# A nanobody against the helix and strand edge of TrkA

The surface covered by this nanobody comprised the end of a helix, the following loop and a neighboring strand, flanked by a second helix. It belonged to the RCK N-terminal domain of TrkA, a potassium uptake protein from Azorhizobium caulinodans.

Target sequence: AKRIIIGGGGNIGLYVAQELEKRNAAARIKVVESNRERAQAIAEGLSRSVVLHGDSLAREILDEAGVADSDTMIALTNDDRVNILSCLLAKQLGAQRILALVNEQGYAGFAHGLGIDAYV

Starting nanobody: QVQLVESGGALVQPGGSLRLSCAASGFTFSSHSMRWYRQAPGKEREWVAYINSGGSDTSYEDSVKGRFTISRDDARNTVYLQMNSLKPEDTAVYYCAKKVLGSSGWIVPSWGQGTQVTVSS

Predicted complex (target, then binder):
């Protein structure tokens, strides 16, 4: 089963988690969300995926989410810098693949140079 | 205080049907998604079905798709699980659940007492 960690439970993070639930029944999805109220709201919208209230830039939160045992970390906040930094931390902690949403074109090249699969 | 009371479990023959009910209190039922889980003897509790607030979105574990239907009645604060074409492997204690924030930071299910479903000839 694929073990996927999503950083950020905004509109994009929720949408991606929901689509993964629908399209990949074997996927084990965990969403990390720093806002307490949003974490609860996301959990209401996910059928089987789990949500951790915490900061994706906190090492202890990524450890608790199980990044070291994950196949993929996907950073989907609306802040390119948070996405890049959380992916780098996840990689340092043992994530096998790191993907980030990147809105600024210059950051996409930078992220690629750091080994991040960047999406615009 | 959140309370969930499951009912409707019974002994049924393979191929039979059963409807489970879960009466909810202690929270604003209409604002929350609801779930059914089940636990077979000697196994971990596993997710079975989901319904969002409002009832427009449902989803099911693969082994029950097409046989089980989750529904809700917000006026009665009740969620249902209609189980058709029952098989011996559906034998389990069935629990309804609401998600809550736990002390560890994880959003986790809060369960009722469960209701036993046994499918045997």
């Amino acid at each position: 089963a694929k073990r996927i960690i999503i950083g950020g439970g905004g509109n994009i993070g929720l949408y991606v988690a929901q689509e993964l639930e629908k399209r990949n029944a074997a996927a084990r999805i965990k969403v990390v969300e720093s806002n307490r109220e949003r974490a609860q709201a996301i959990a209401e919208g996910l059928s089987r995926s789990v949500v951790l209230h915490g900061d994706s830039l906190a090492r202890e939160i990524l450890d608790e989410a199980g990044v070291a045992d994950s196949d993929t970390m996907i950073a989907l906040t609306n802040d390119d810098r948070v996405n890049i930094l959380s992916c780098l931390l996840a990689k340092q902690l043992g994530a096998q693949r790191i993907l980030a949403l990147v809105n600024e074109q210059g950051y996409a090249g930078f992220a690629h140079g750091l080994g991040i699969d960047a999406y615009v | 205080q959140v309370q969930l009371v499951e009912s409707g479990g019974a002994l049924v023959q393979p191929g039979g049907s059963l409807r489970l009910s879960c009466a909810a209190s202690g929270f604003t039922f209409s604002s929350h998604s609801m779930r059914w889980y089940r636990q077979a003897p000697g196994k971990e509790r596993e997710w079975v079905a989901y319904i969002n607030s409002g009832g427009s979105d449902t989803s099911y574990e693969d082994s029950v798709k097409g046989r089980f239907t989750i529904s809700r009645d917000d006026a009665r604060n009740t969620v249902y699980l209609q189980m058709n074409s029952l098989k011996p492997e559906d034998t389990a204690v069935y629990y309804c659940a609401k998600k809550v924030l736990g002390s560890s930071g994880w959003i986790v299910p809060s369960w009722g007492q469960g209701t036993q479903v046994t499918v045997s000839s």

Residues are numbered sequentially along each chain, not by an antibody scheme. The binder's CDR1, CDR2 and framework Trp47 met the target from Ala43 to Arg48, while CDR3 lay against the helices and the strand from Val50 to His53.

Nothing here was measured: structures were predicted, and outcomes came from comparing the computed interfaces. Each variant was built on the reference, the best design so far, and only a predicted gain carried its mutations forward.

## CDR3 and the contact from CDR2

The first variant combined K99R, V100E and W106I in CDR3. Lys99 had made a backbone hydrogen bond to target Gln40, which Val100 grazed, while Trp106 had covered target Lys30, Val50 to Leu52, Glu64 and Ala65, hydrogen-bonding to Glu64. The result was a predicted loss. Arg99 reached the target backbone at Ala43, Leu46 and Ser49, Glu100 had no stable partner, and Ile106 touched only Glu64. No single mutation could be blamed.

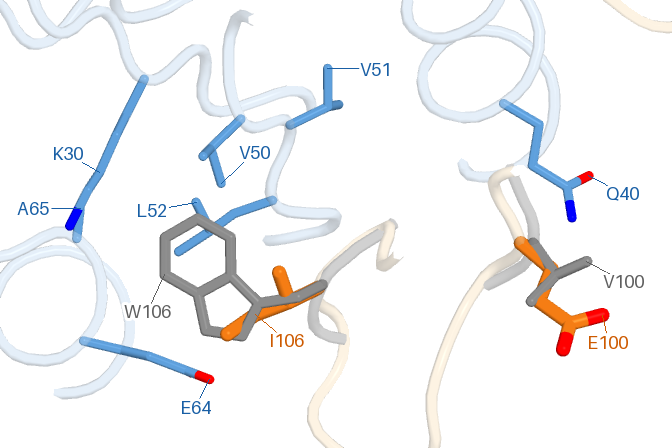
W106I and V100E near target Gln40, Val50 and Glu64, with old side chains gray, new ones orange and target residues blue. In every panel, a dashed line is a polar contact in that particular model; a bond that most other predictions lack is treated as absent in the text.

Y50V replaced a CDR2 tyrosine that lay against target Leu46 and Ser47 and hydrogen-bonded to the Glu44 backbone. This brought a predicted loss. Val50 only brushed Ser47, and binder Arg35 exchanged its bond to Ser47 for bonds to target Glu44. Valine was probably too short to span the gap to the loop.

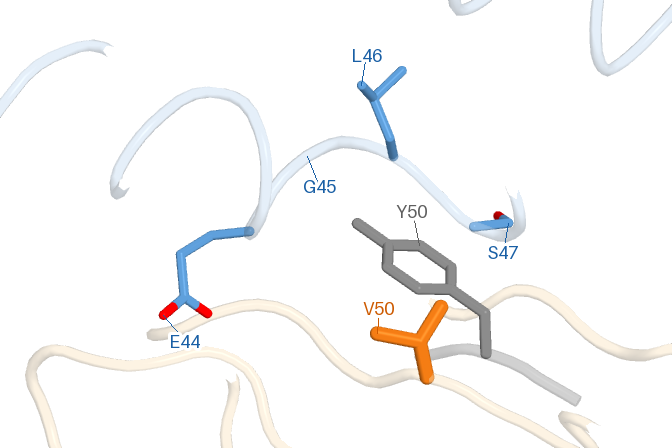
Y50V beside target Glu44 to Ser47.

W106N put a small amide in place of the indole covering the target's strand and Glu64. The prediction was essentially unchanged. Asn106 kept contact with Leu52 and a hydrogen bond to Glu64, and the binder's own Glu44 formed a salt bridge with target Arg28. The broad aromatic contact appeared replaceable.

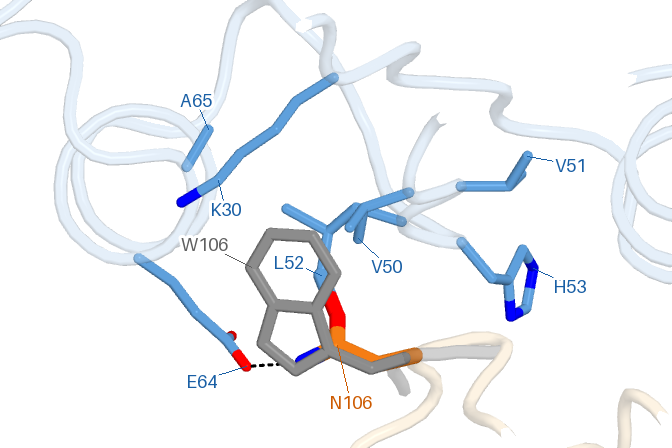
W106N among target Lys30, Leu52 and Glu64.

W106T exchanged the same ring for a short, branched alcohol, with neither gain nor loss predicted. Thr106 only skimmed the strand and Glu64. New contacts from binder Tyr50 to target Gly45 and binder Leu101 to target Gln40 may have compensated.

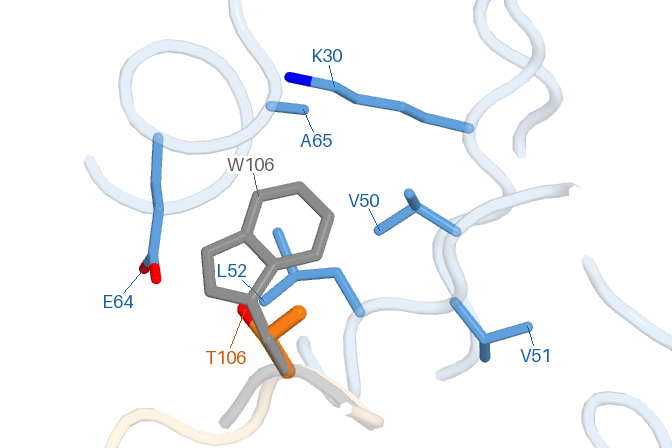
W106T beside target Val50 to Leu52 and Glu64.

V108T altered a CDR3 valine with no persistent target contact and came out neutral. Thr108 also stayed clear of the target, which probably explained the tolerance, although binder Lys99 picked up a hydrogen bond to the backbone of target Ser49.

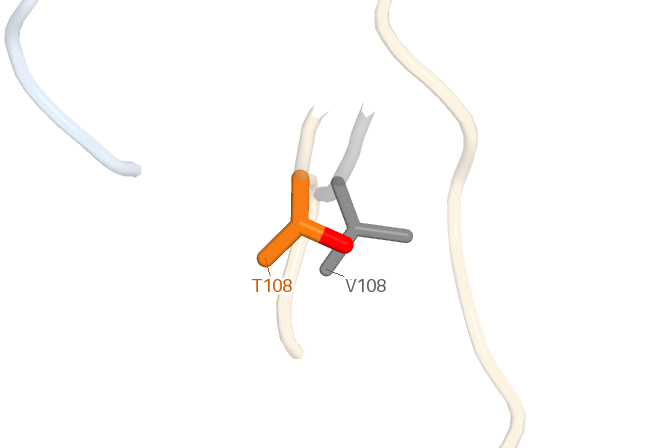
V108T, with no target residue close enough to show.

V100T added a hydroxyl where valine had grazed target Gln40. The prediction held level. Threonine, nearly the same shape, touched Gln40 just as lightly, suggesting that little depended on this side chain's polarity.

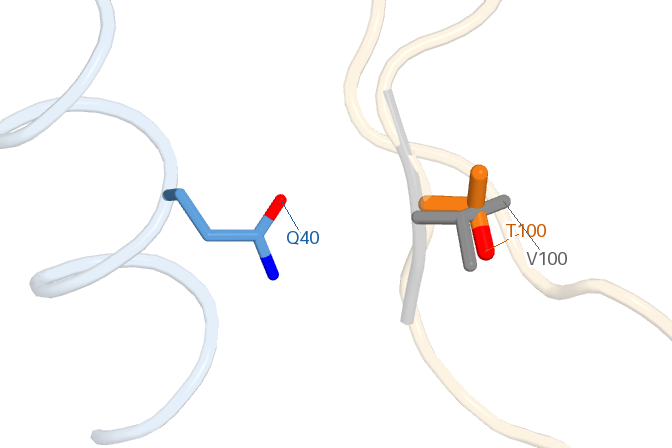
V100T next to target Gln40.

## The helix end, loop and strand edge

H32N, R35V and G105E came together. In the binder, His32 had rested on target Glu44, Arg35 had hydrogen-bonded to the backbone of target Ala43, Leu46 and Ser47, and Gly105 had paired main chains with target His53. The predicted loss was large, and the nanobody could no longer be placed reliably. Arginine suits the carbonyls exposed at a helix end, so its removal was a plausible cause, but it was not tested alone.

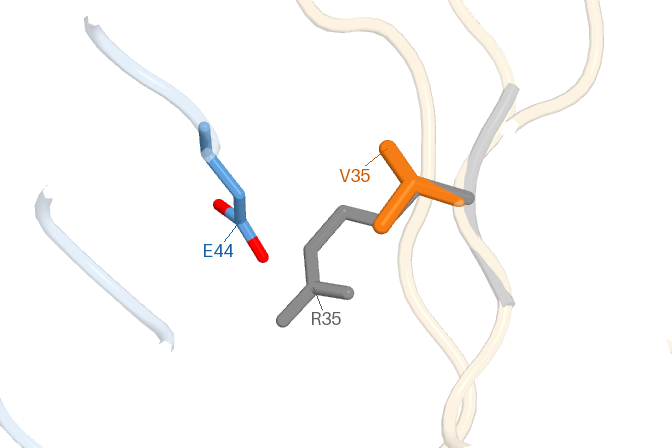
R35V near target Glu44, with the old binder laid onto the new pose.

Y50N substituted a short polar residue for the tyrosine bridging to target Glu44, Leu46 and Ser47. A loss was predicted. Asn50 made no lasting contact, and binder Arg35 and Trp47 each lost an interaction with Ser47. Together with valine, this suggested that the position needed tyrosine's reach and bulk.

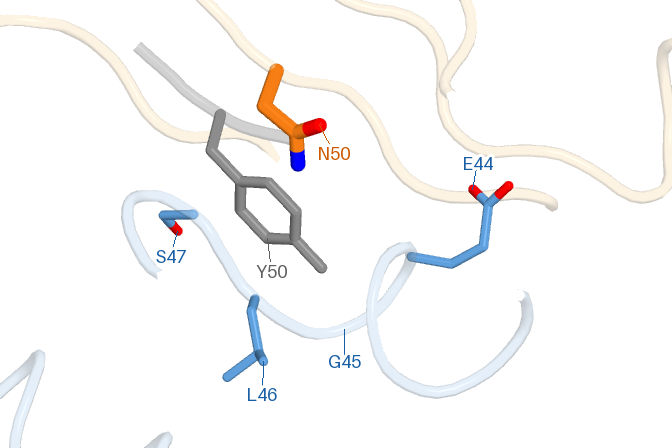
Y50N facing target Glu44 to Ser47.

The next variant joined V100Q, W106T and V108T, changing the valine near target Gln40, the tryptophan over the strand and the noncontacting valine. It gave a slight predicted loss. Thr106 hydrogen-bonded to target Glu64, while Gln100 and Thr108 had no stable partners. Both threonines had been neutral alone, so either the glutamine or the combination may have been responsible.

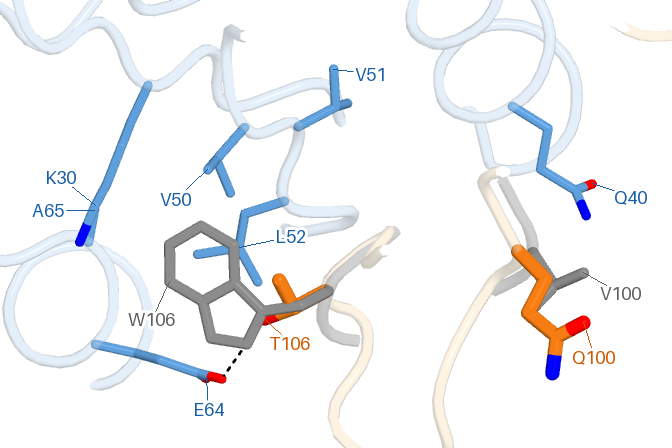
W106T and V100Q with target Gln40, Leu52 and Glu64.

G105Q added a side chain to the glycine paired with the backbone of target His53. The variant was computed to be on a par with the reference. Gln105 preserved that bond and leaned on target Leu52 and His53, but the added contact apparently contributed little.

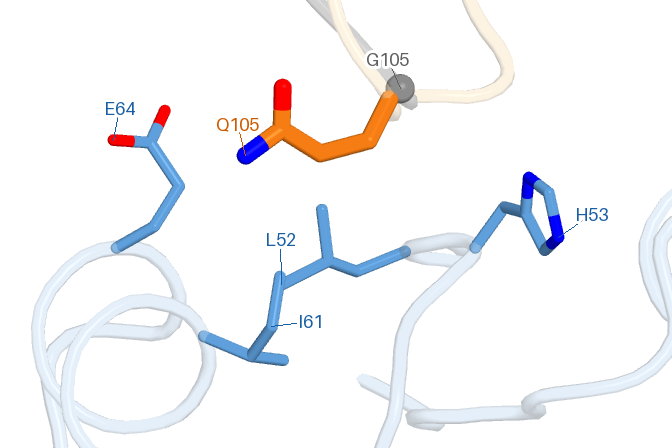
G105Q beside target Leu52, His53, Ile61 and Glu64.

## CDR3 between helix and strand

K99P placed a proline where lysine's backbone had hydrogen-bonded to target Gln40. This produced a predicted gain and became the reference. Pro99 retained the bond and settled against target Ala43 and Glu44, while binder His32 gained a hydrogen bond to that glutamate. The compact ring may have fitted the helix better than lysine did.

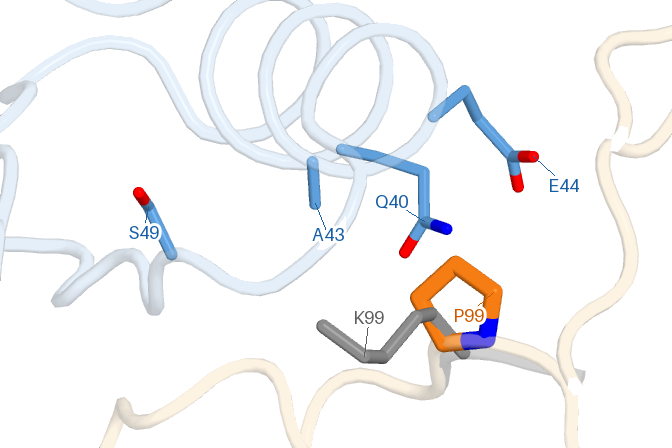
K99P among target Gln40, Ala43, Glu44 and Ser49.

On the Pro99 background, W106T again removed the indole from the target's strand and Glu64. No appreciable change was predicted. Thr106 made only glancing contacts and Pro99 lost its hydrogen bond, but binder Tyr50 and Leu101 added contacts along the helix, perhaps offsetting this.

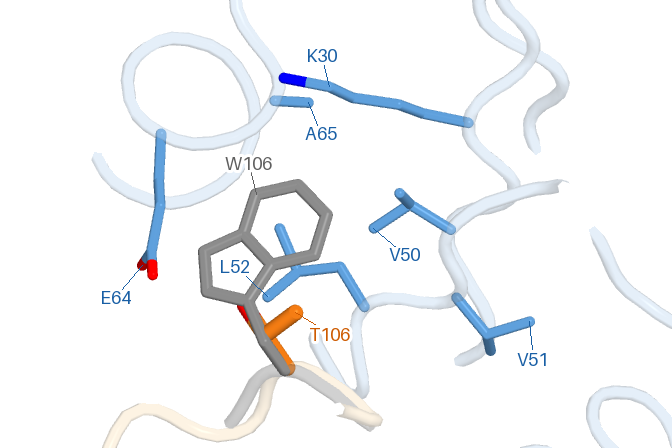
W106T near target Lys30, Val50 to Leu52 and Glu64.

G105N introduced an amide at the glycine bonded to target His53, and the prediction stayed about even. Asn105 kept the main-chain pairing, touched target Leu52 and hydrogen-bonded to Glu64, while binder His32 and Pro99 lost their hydrogen bonds. As with glutamine, the backbone seemed to matter more than the side chain.

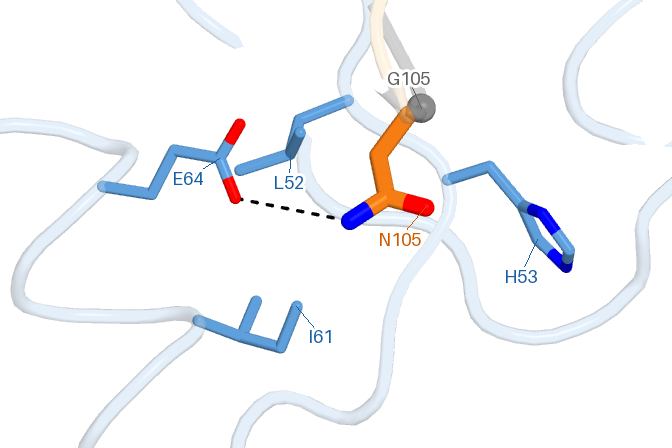
G105N beside target Leu52, His53 and Glu64.

P99R replaced the proline contacting target Gln40, Ala43 and Glu44. The computed outcome was roughly a tie, so proline stayed. Arg99 hydrogen-bonded instead to the backbone of target Arg48 and Ser49, and binder His32 left target Glu44. Bonds to the loop could apparently substitute for proline's fit against the helix.

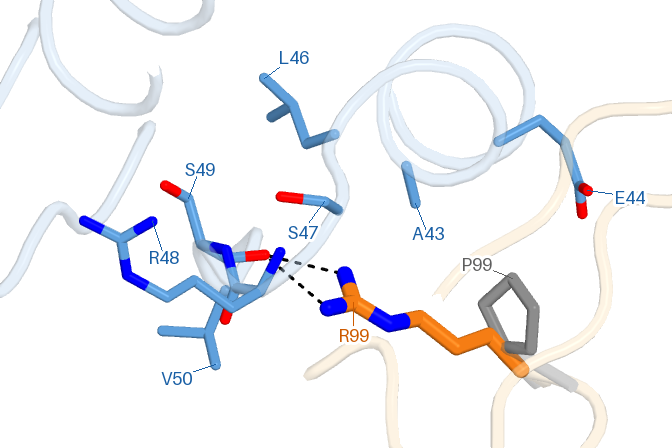
P99R with target Ala43, Glu44 and Leu46 to Val50.

W106G removed the entire side chain that spanned target Lys30, the strand, Glu64 and Ala65. A predicted loss followed. Gly106 scarcely reached the strand, and Pro99 lost its interactions with target Gln40 and Glu44. Since threonine had been tolerated with similarly sparse contacts, glycine's flexibility was a likelier cause than the missing ring alone.

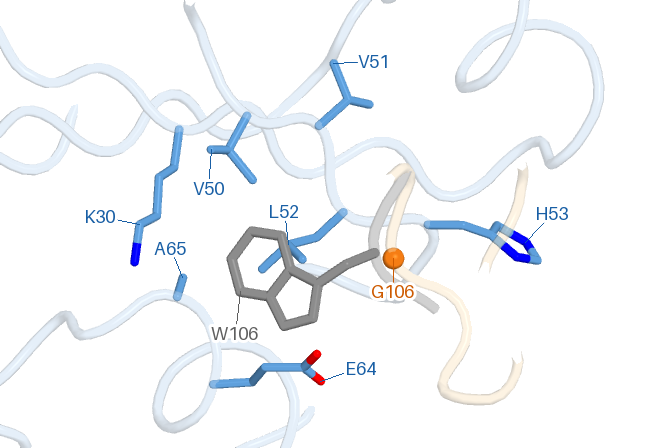
W106G opposite target Lys30, Val50 to His53 and Glu64.

## CDR1, the periphery and the strand pairing

H32R changed the CDR1 histidine that touched and hydrogen-bonded to target Glu44. A slight predicted gain made this the reference. Arg32 kept the contact and formed a salt bridge, probably benefiting from a full positive charge that histidine usually lacks at neutral pH.

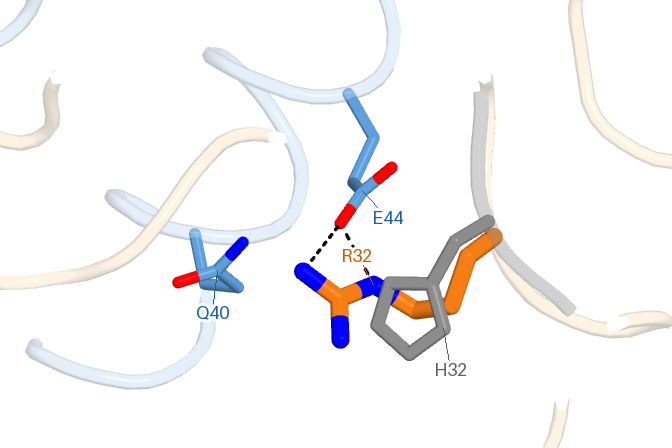
H32R beside target Gln40 and Glu44.

F29L, S56T and V108R altered one residue in each CDR, none in regular contact with the target. Together they yielded a slight predicted gain and were carried forward. The new residues made no stable contacts either, so the interface offered no explanation.

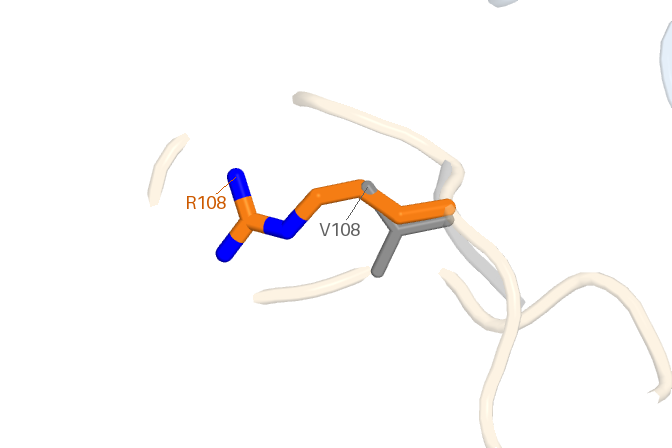
V108R, with no target residue near enough to draw.

W106G was then made in this reference, removing the same contacts with the target's strand and flanking helix. Once more it registered a predicted loss. Gly106 only grazed target Glu64, and the pose shifted: binder Gly105 lost its pairing with target His53, while binder Val100 paired with target Val51. This rearrangement was consistent with a looser CDR3.

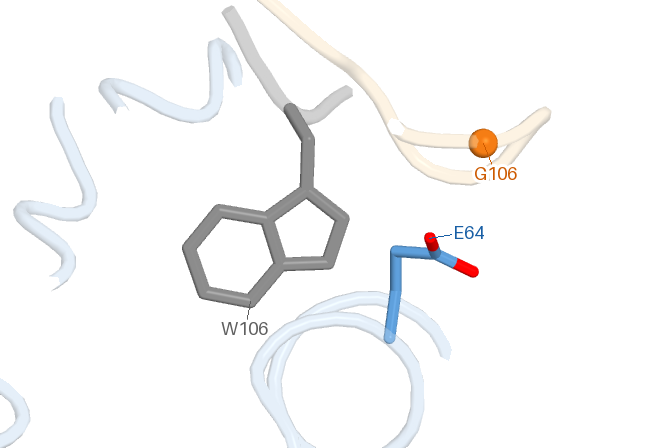
W106G near target Glu64, with the old binder laid onto the new pose.

## The whole interface

The best design carried F29L, H32R, S56T, K99P and V108R. It represented a large predicted gain over the start, with a confidently modelled interface.

Final nanobody: QVQLVESGGALVQPGGSLRLSCAASGFTLSSRSMRWYRQAPGKEREWVAYINSGGTDTSYEDSVKGRFTISRDDARNTVYLQMNSLKPEDTAVYYCAKPVLGSSGWIRPSWGQGTQVTVSS

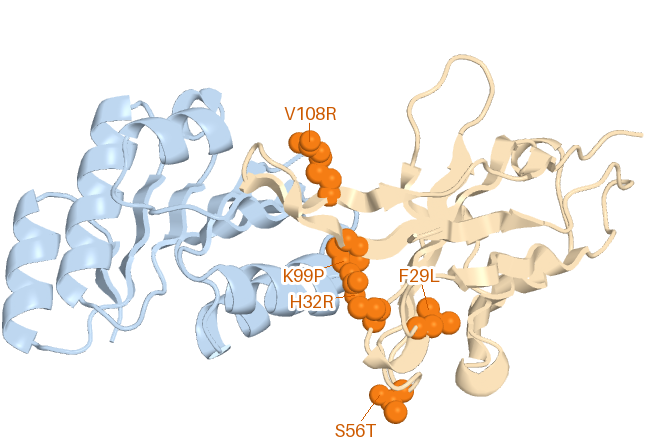
The final complex, with the target pale blue, the binder pale orange and side chains differing from the start as orange spheres.

The predictions favored a binder that engaged the target's exposed backbone. Binder Ser33, Arg35, Trp47 and Tyr50 did so at the helix end and loop, while Gly105 and Ile107 paired with target His53 and Val51. Ser33, Trp47 and Ile107 were never mutated, so their importance rested on modelled contacts alone.

Among binder side chains, the predictions preferred arginine at 32 opposite target Glu44, tyrosine at 50 across the loop, and proline at 99 against the helix, with arginine a comparable alternative there. Position 105 accepted amides, and 106 accepted asparagine or threonine despite tryptophan's broad footprint. They disfavored short side chains at 50, glycine at 106, and the combined change at 32, 35 and 105 that removed the backbone-binding arginine.